# Reading a nanobody interface with eIF3 subunit K, swap by swap

The target is eukaryotic translation initiation factor 3 subunit K from leotiomyceta, possibly just one domain of it: MGAAYDFAPERPDHIQQILDGLDRYNPETTGVFQDYVMQQCESQTYDCYANLALLKLYVSRLATPSSTLLA

The starting binder is a nanobody (VHH): QWQLVESGGGLVQAGGSLRLSCTASGFISSSYSDGWYRQTAGNEREWVAFITSLGNTVYADSVKGRFTISRDNAKNTVYLQMNSLKPEDTAVYYCATETYGGGITTSWGQGTPVTVSS

Predicted structure:
């Protein structure tokens, strides 16, 4: 979508592959994305697109599946 | 400083199993995560499985349900249990450790070859 917020030159391959597939919507990836936020803090990097994917996982836990289609 | 040593590779028939091991020699003083990658000649290295410092795991679609990554922190060893192997899994397998001080830095092992015959 927006090119500016998908700019993360240090994104690990495993994060990129999750983001490119259906696992980005899989609640079991929540822990990996949470750990990645901690890794970004420790490494002084940031990855807005991946962090938004984590936020979407949190929002989907609070809403019915149909609410994820509000685009 | 540390070095990563892979073992457990070899020749196996399709449908068979192997367990790869990767042991860190030395001390890792920061938080770290481990992954397994594989590479065939003339191709880019492909990510296979990853385990975070807190023990969360994730897998590439091509190996999901067949491969399991685990870690024994007491032995500084990460494992890749490979079941239901296919000829497409033939590659040199590399372990990698990611550390997070001053950027994301990856240390690589030497590689262990795996051949799956039909």
């Amino acid at each position: 979508m927006g090119a500016a917020y998908d700019f993360a030159p240090e994104r690990p391959d495993h994060i990129q592959q999750i983001l490119d597939g259906l696992d980005r919507y899989n609640p079991e990836t929540t822990g990996v994305f949470q750990d990645y936020v901690m890794q970004q803090c420790e490494s002084q990097t940031y990855d807005c697109y991946a962090n938004l994917a984590l936020l979407k996982l949190y929002v989907s836990r609070l809403a019915t599946p149909s609410s994820t289609l509000l685009a | 400083q540390w070095q990563l040593v892979e073992s457990g590779g070899g020749l196996v028939q399709a449908g068979g199993s192997l367990r790869l091991s990767c042991t860190a020699s030395g001390f890792i003083s920061s938080s770290y995560s481990d992954g397994w990658y594989r590479q065939t000649a003339g191709n880019e290295r492909e990510w296979v499985a990853f385990i975070t410092s807190l023990g969360n795991t994730v897998y590439a679609d091509s190996v999901k349900g067949r491969f399991t990554i685990s870690r024994d922190n007491a032995k500084n060893t990460v494992y890749l249990q490979m079941n239901s192997l296919k000829p497409e899994d033939t590659a040199v397998y590399y372990c990698a450790t990611e550390t997070y001080g001053g950027g994301i830095t990856t240390s690589w092992g030497q590689g262990t070859p795996v051949t799956v015959s039909s």

The site is largely helical and rich in acidic residues. On the target, H14, I18 and V32 offer surface to pack against, while D13, Q17, D23, D35, Q39, E42 and S43 offer polar partners. The starting nanobody sets framework W47 against target H14 and Q17, CDR2 around target V32 and D35, and CDR3 residue Y100 against target Q39 and E42.

Numbering is sequential along each chain, with no antibody scheme, and residues belong to the binder unless labelled as the target's. Nothing here is measured in a lab: both structures and outcomes are computed predictions. Each trial is made on the best design so far, called the template, and compared with it.

## Trial 1: S30I and N56L

Together, S30I and N56L are expected to hurt. In CDR2, N56 rests on target G31 and hydrogen bonds to target D35, while S30 in CDR1 only grazes target E42. Leucine is about the size of asparagine but has no amide, so losing that bond is a plausible cause. The variant cannot be placed reliably, and the starting design stays the template.

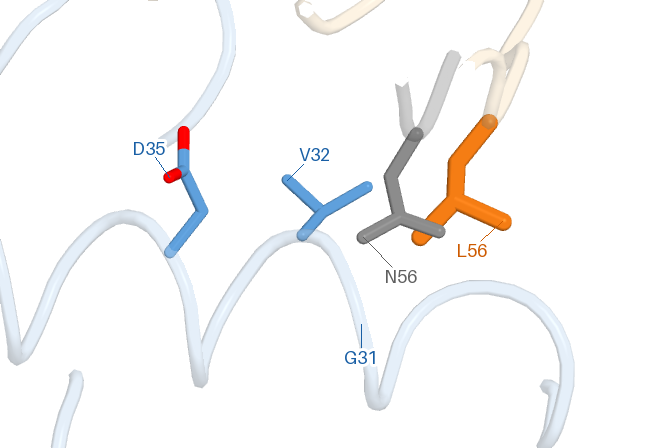
N56L beside target G31, V32 and D35, with the old side chain in gray, the new one in orange and target residues in blue. These views use one predicted model apiece and draw its polar contacts as dashes; the text follows the consensus of the predictions, so the two can differ.

## Trial 2: S30R and T52K

Predicted binding is weaker with S30R and T52K, so neither is kept. T52 in CDR2 fits against target V32 and D35 and hydrogen bonds to the aspartate. Lysine complements that charge, but may be too long for a spot that holds a threonine. With no dependable model of the new complex, this remains an inference.

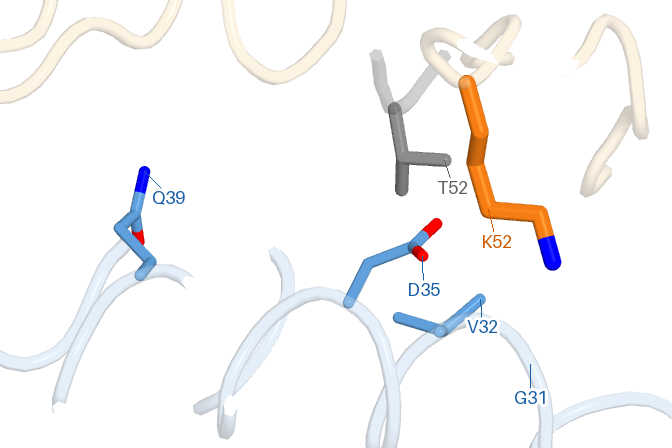
T52K with target G31, V32, D35 and Q39.

## Trial 3: S33P, L54Y and G101R

The swaps S33P, L54Y and G101R are expected to hurt and are dropped. Proline removes the hydroxyl from S33, which hydrogen bonds to target Q39, and restricts the CDR1 backbone. Tyrosine puts a broad ring where L54 in CDR2 leans on target D35. G101 in CDR3 has no consistent contact to lose. The variant's position is uncertain, and the three effects cannot be separated.

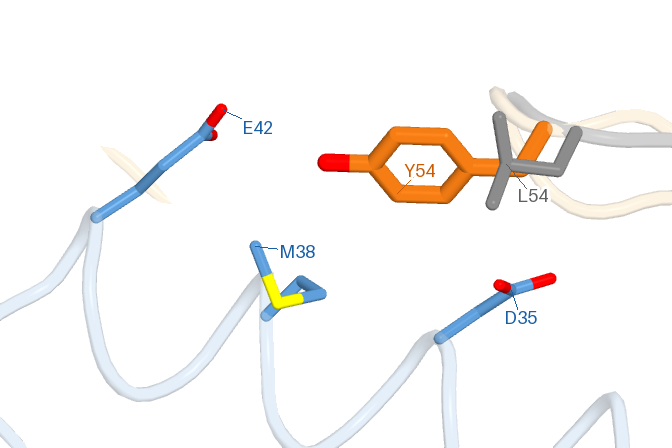
L54Y with target D35, M38 and E42.

## Trial 4: F50W, T52S and L54R

With F50W, T52S and L54R, all in CDR2, predicted binding is much stronger. Where F50 contacts target H14, the larger tryptophan spans target H14 and V32. S52 gives up threonine's contact with target V32 but keeps the hydrogen bond to target D35. R54 replaces a nonpolar contact against that aspartate with a salt bridge, and also hydrogen bonds to the backbone of target G31.

Elsewhere, the backbones of Y59 and D61 gain hydrogen bonds to target Q17, W47 reaches target D13, and D61 no longer sits near the like charge of target D23. S33 loses its bond to target Q39, and E98 its contact with target P12. Broader packing and better charge pairing probably outweigh those losses, though no swap can be credited alone. This design becomes the template.

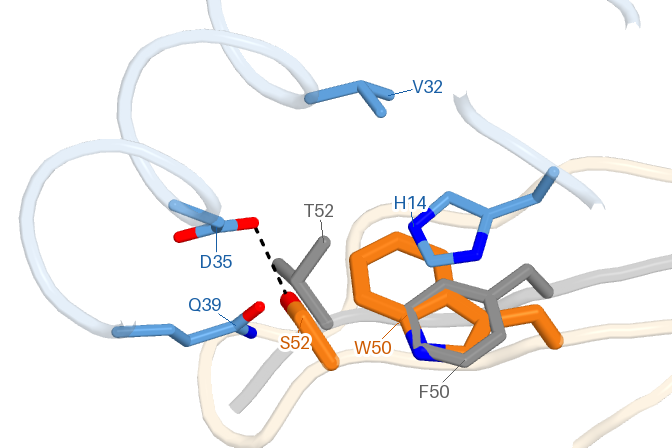
T52S and F50W with target H14, V32, D35 and Q39.

## Trial 5: G101L and G102I

G101L plus G102I weakens predicted binding, and the template stands. Both CDR3 glycines only brush target E42, and their bulky replacements add little contact. The backbone hydrogen bond with target S43 shifts from Y100 to G103, and I104 loses its packing against target E10 and S43. The loop seems to rearrange, perhaps because it is less flexible.

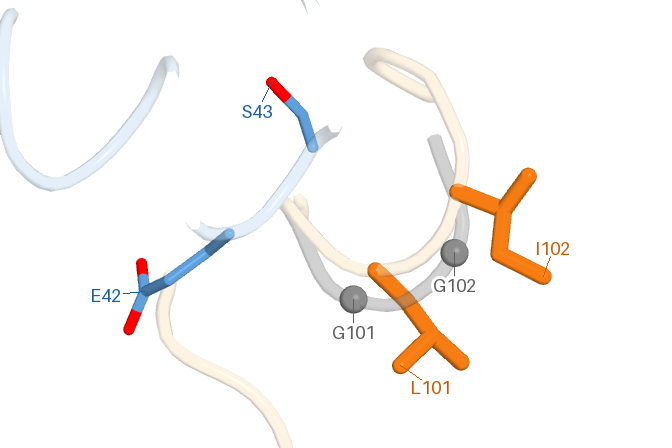
G101L and G102I with target E42 and S43.

## Trial 6: S31R, Y59L and I104F

The combination of S31R, Y59L and I104F is expected to hurt badly and is discarded. In the template, S31 hydrogen bonds to target E42, the Y59 backbone bonds to target Q17, and I104 lies against target E10 and S43. Changing side chains in all three CDRs may disturb several contacts at once, but no trustworthy structure shows which matters.

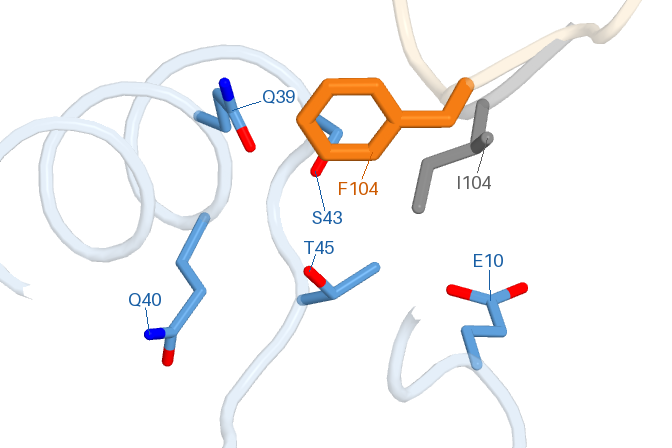
I104F with target E10, Q39, Q40, S43 and T45, the variant laid onto the template's pose.

## Trial 7: S33F, W50T and R54Y

Predicted binding is far weaker after S33F, W50T and R54Y, and none is retained. Threonine is probably too small to cover target H14 and V32 as W50 does, and tyrosine cannot replace the R54 salt bridge to target D35. Phenylalanine also adds bulk where S33 just reaches target Q39. These readings rest on the old contacts, since the new complex is poorly defined.

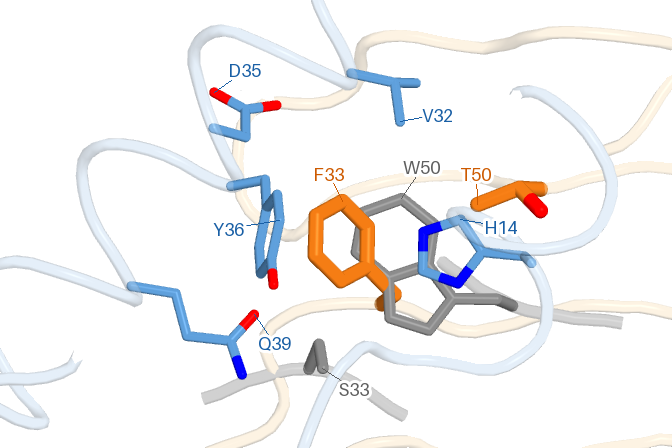
S33F and W50T with target H14, V32, D35, Y36 and Q39.

## Trial 8: R54N and I104Q

R54N with I104Q is expected to hurt, leaving the template unchanged. N54 still hydrogen bonds to target D35, but the salt bridge and the bond to target G31 are gone. Q104 only skims target E10 and S43, where isoleucine packs, and Y100 loses its backbone bond to target S43. Either the missing charge or the looser CDR3 could be responsible.

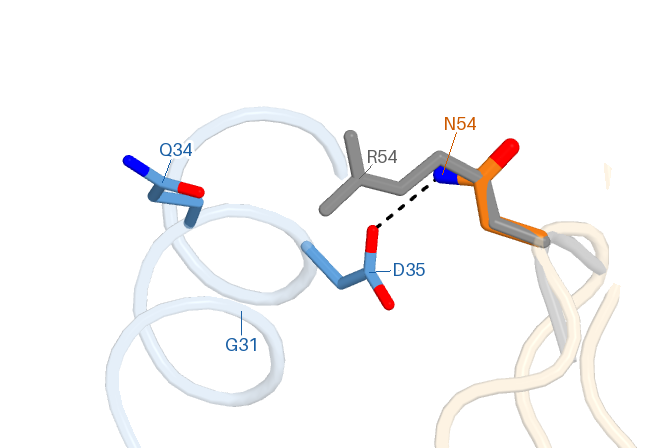
R54N with target G31, Q34 and D35.

## Trial 9: T57I and G101R

T57I and G101R together are expected to help, and both enter the template. The contacts do not explain why. Position 57 in CDR2 loses a faint contact with target V32, R101 only grazes target E42, as glycine does, and I104 stops packing against target S43. Longer-range attraction between arginine and the acidic surface is possible, but no new salt bridge appears.

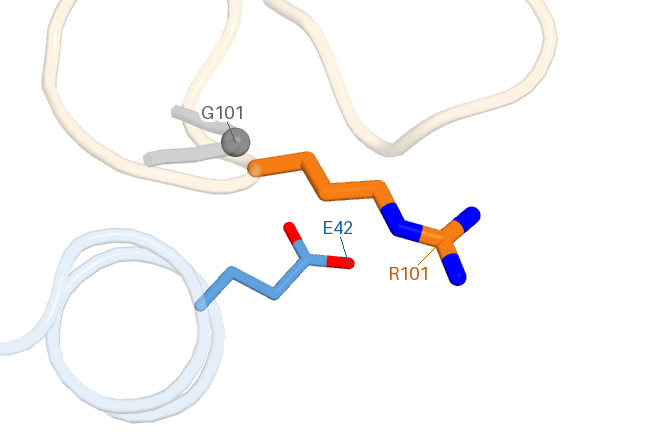
G101R with target E42.

## Trial 10: V58T and I104L

V58T and I104L make predicted binding much weaker and are set aside. V58 in CDR2 nestles among target H14, I18 and V32, whereas T58 keeps only the last of these. Threonine has nearly the same shape, so its hydroxyl probably suits this largely nonpolar patch poorly. L104 may contribute too, since isoleucine's packing against target E10 fades to a light touch.

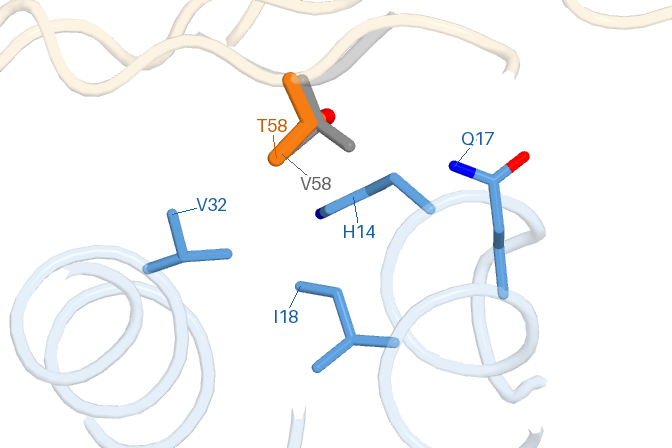
V58T with target H14, Q17, I18 and V32.

## Trial 11: N56G and T106R

Pairing N56G with T106R is expected to hurt a great deal, so the template is kept. Glycine removes the side chain of a residue that contacts target G31 and hydrogen bonds to target D35. T106 in CDR3 has no regular partner on the target. That makes position 56 the likelier cause, although the variant has no reliable placement to confirm it.

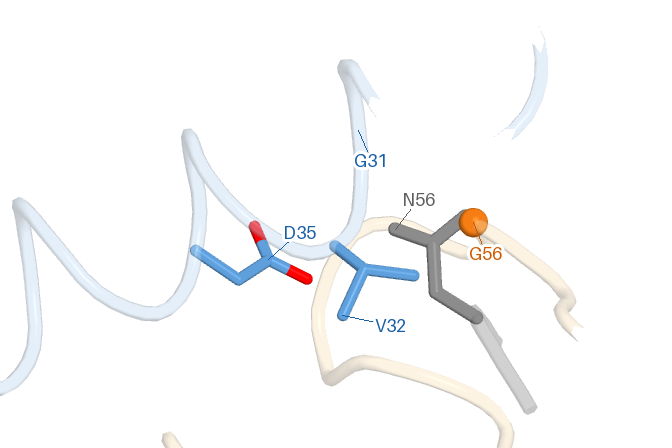
N56G with target G31, V32 and D35.

## Trial 12: S52K and V58E

With S52K and V58E, predicted binding is far weaker, and both are rejected. Lysine replaces the compact serine bonded to target D35, echoing the possible crowding in trial 2. Glutamate brings a charge to the patch formed by target H14, I18 and V32, where shedding its water would be costly. Both explanations are tentative because no convincing bound arrangement emerges.

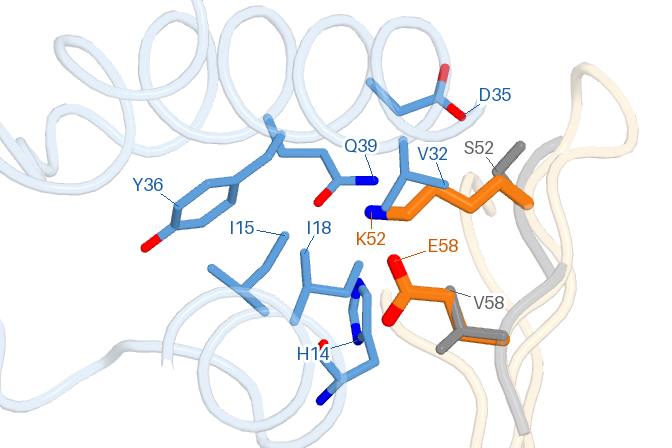
V58E and S52K with target residues including H14, I18, V32 and D35, the variant laid onto the template's pose.

## Trial 13: S31H, R54K and Y100Q

S31H, R54K and Y100Q are expected to hurt severely and are not carried forward. K54 preserves the salt bridge to target D35, but H31 loses serine's hydrogen bond to target E42. Q100 still meets that glutamate while giving up tyrosine's packing against target Q39 and its backbone bond to target S43.

The surroundings shift as well. Y32 and I104 pick up target Q39, and Y32 bonds to the backbone of target D35, while S52 and I104 lose their packing against target D35 and E10, respectively. The Y100 side chain may help hold CDR3 in place, though it is not tested alone.

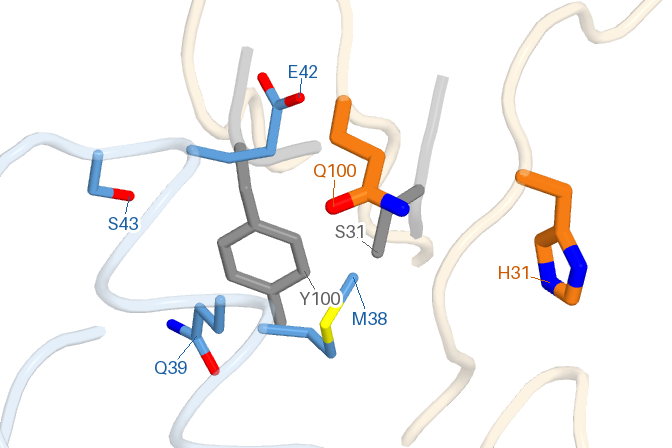
Y100Q and S31H with target M38, Q39, E42 and S43.

## Trial 14: N56Y, Y100H and I104K

Much weaker predicted binding follows N56Y, Y100H and I104K, so the template holds. Y56 leaves target G31 and D35, hydrogen bonding to target D23 and lying against target E28, T29 and V32 instead. H100 makes only glancing contacts, K104 has no steady ones, and S31 and S52 lose their bonds to target E42 and D35. The new tyrosine contacts appear not to make up for the wider disruption.

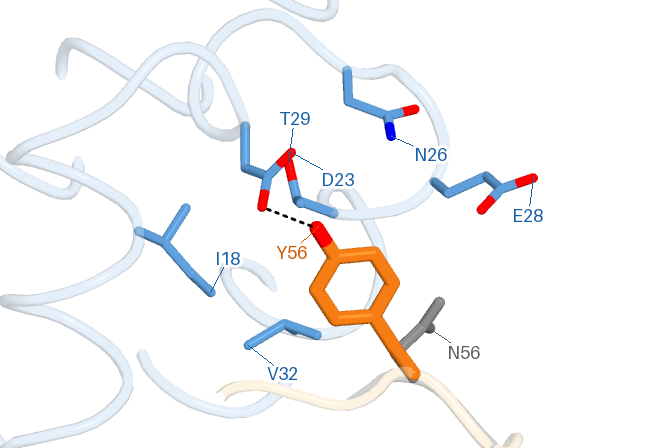
N56Y with target I18, D23, N26, E28, T29 and V32, the old binder laid onto the new pose.

## Trial 15: S33D and S52G

S33D combined with S52G is expected to hurt greatly, and neither stays. Glycine lacks the hydroxyl that S52 offers target D35. S33 makes only slight contact with target Q39, but an aspartate there could be repelled by the acidic helix. The modelled complex is too uncertain to distinguish these possibilities.

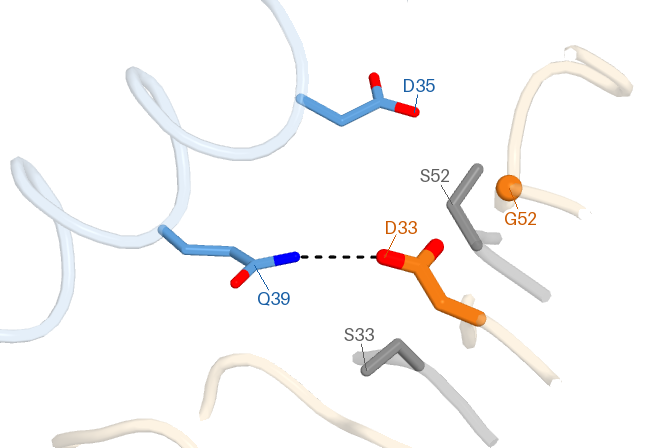
S33D and S52G with target D35 and Q39.

## Trial 16: N56G, Y59D and Y100F

Predicted binding weakens sharply with N56G, Y59D and Y100F, which are all dropped. Glycine again removes the amide that bonds to target D35. Y59 bonds to target Q17 through its backbone, so aspartate might act indirectly, by unsettling the strand. Phenylalanine keeps the ring that Y100 lays against target Q39 and E42. With three swaps and no reliable pose, the trial cannot show whether the Y100 hydroxyl matters.

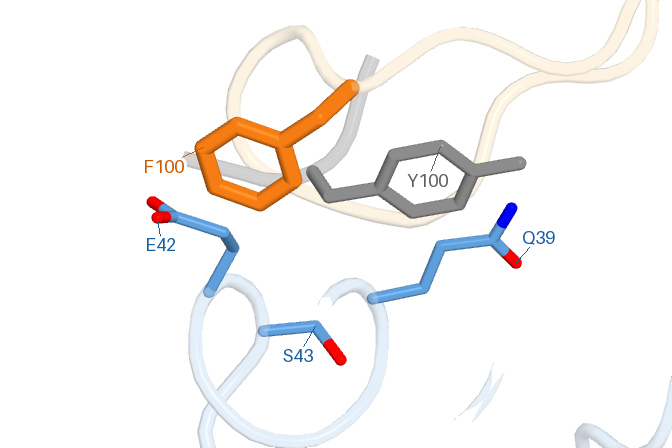
Y100F with target Q39, E42 and S43.

## Trial 17: S31K, I104T and T106R

Predicted binding is stronger with S31K, I104T and T106R, and all three join the template. The contacts offer no clear reason. K31 trades a hydrogen bond to target E42 for a marginal contact, T104 gives up packing against target E10 and just brushes target S43, and position 106 still has no steady partner. Added positive charge near an acidic target is one possible explanation.

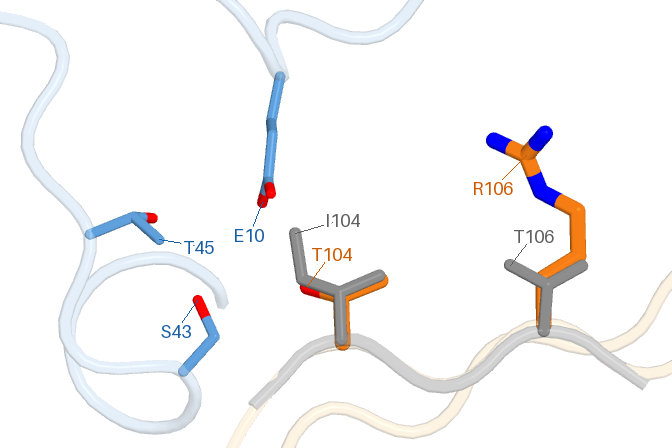
I104T and T106R with target E10, S43 and T45.

## The resulting design

The best design overall comes from trial 17: QWQLVESGGGLVQAGGSLRLSCTASGFISSKYSDGWYRQTAGNEREWVAWISSRGNIVYADSVKGRFTISRDNAKNTVYLQMNSLKPEDTAVYYCATETYRGGTTRSWGQGTPVTVSS

It carries S31K, F50W, T52S, L54R, T57I, G101R, I104T and T106R. Its interface is modelled with confidence, and predicted binding is much stronger than at the start.

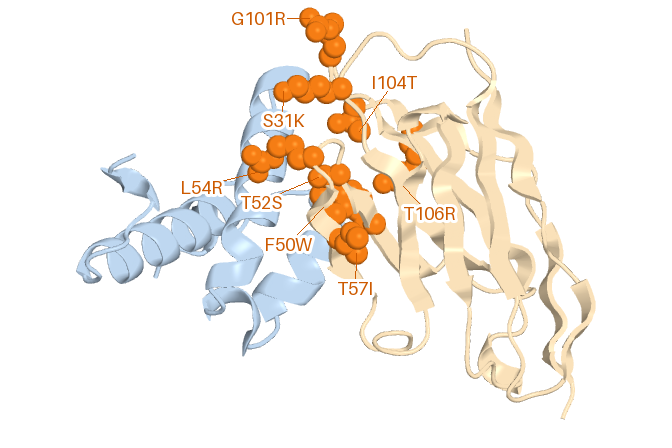
The whole final complex, with the target in pale blue, the binder in pale orange and side chains that differ from the start as orange spheres.

## What this target wants from a binder

The predictions favor a CDR2 that surrounds target D35 with polar partners: a small hydroxyl at 52, arginine at 54 and asparagine at 56. Beside them, they favor tryptophan at 50 and nonpolar valine at 58, together covering target H14, I18 and V32. W47, Y59 and D61 support the interface at target Q17, and K64 pairs with target D23. In CDR3, the favored designs keep Y100 against target Q39 and E42, with its backbone bonded to target S43.

Positive residues at the peripheral positions 31, 101 and 106 accompany predicted gains. Each position also carries a positive residue in a losing variant, so charge alone is not enough. Position 104 gives similarly mixed evidence, with threonine the only replacement in a winning design.

The predictions argue against lysine or glycine at 52, an uncharged residue at 54, replacing N56 or Y100, a small residue at 50, and a polar or charged one at 58. Because every trial combines swaps, these preferences are inferred from combinations and their modelled contacts.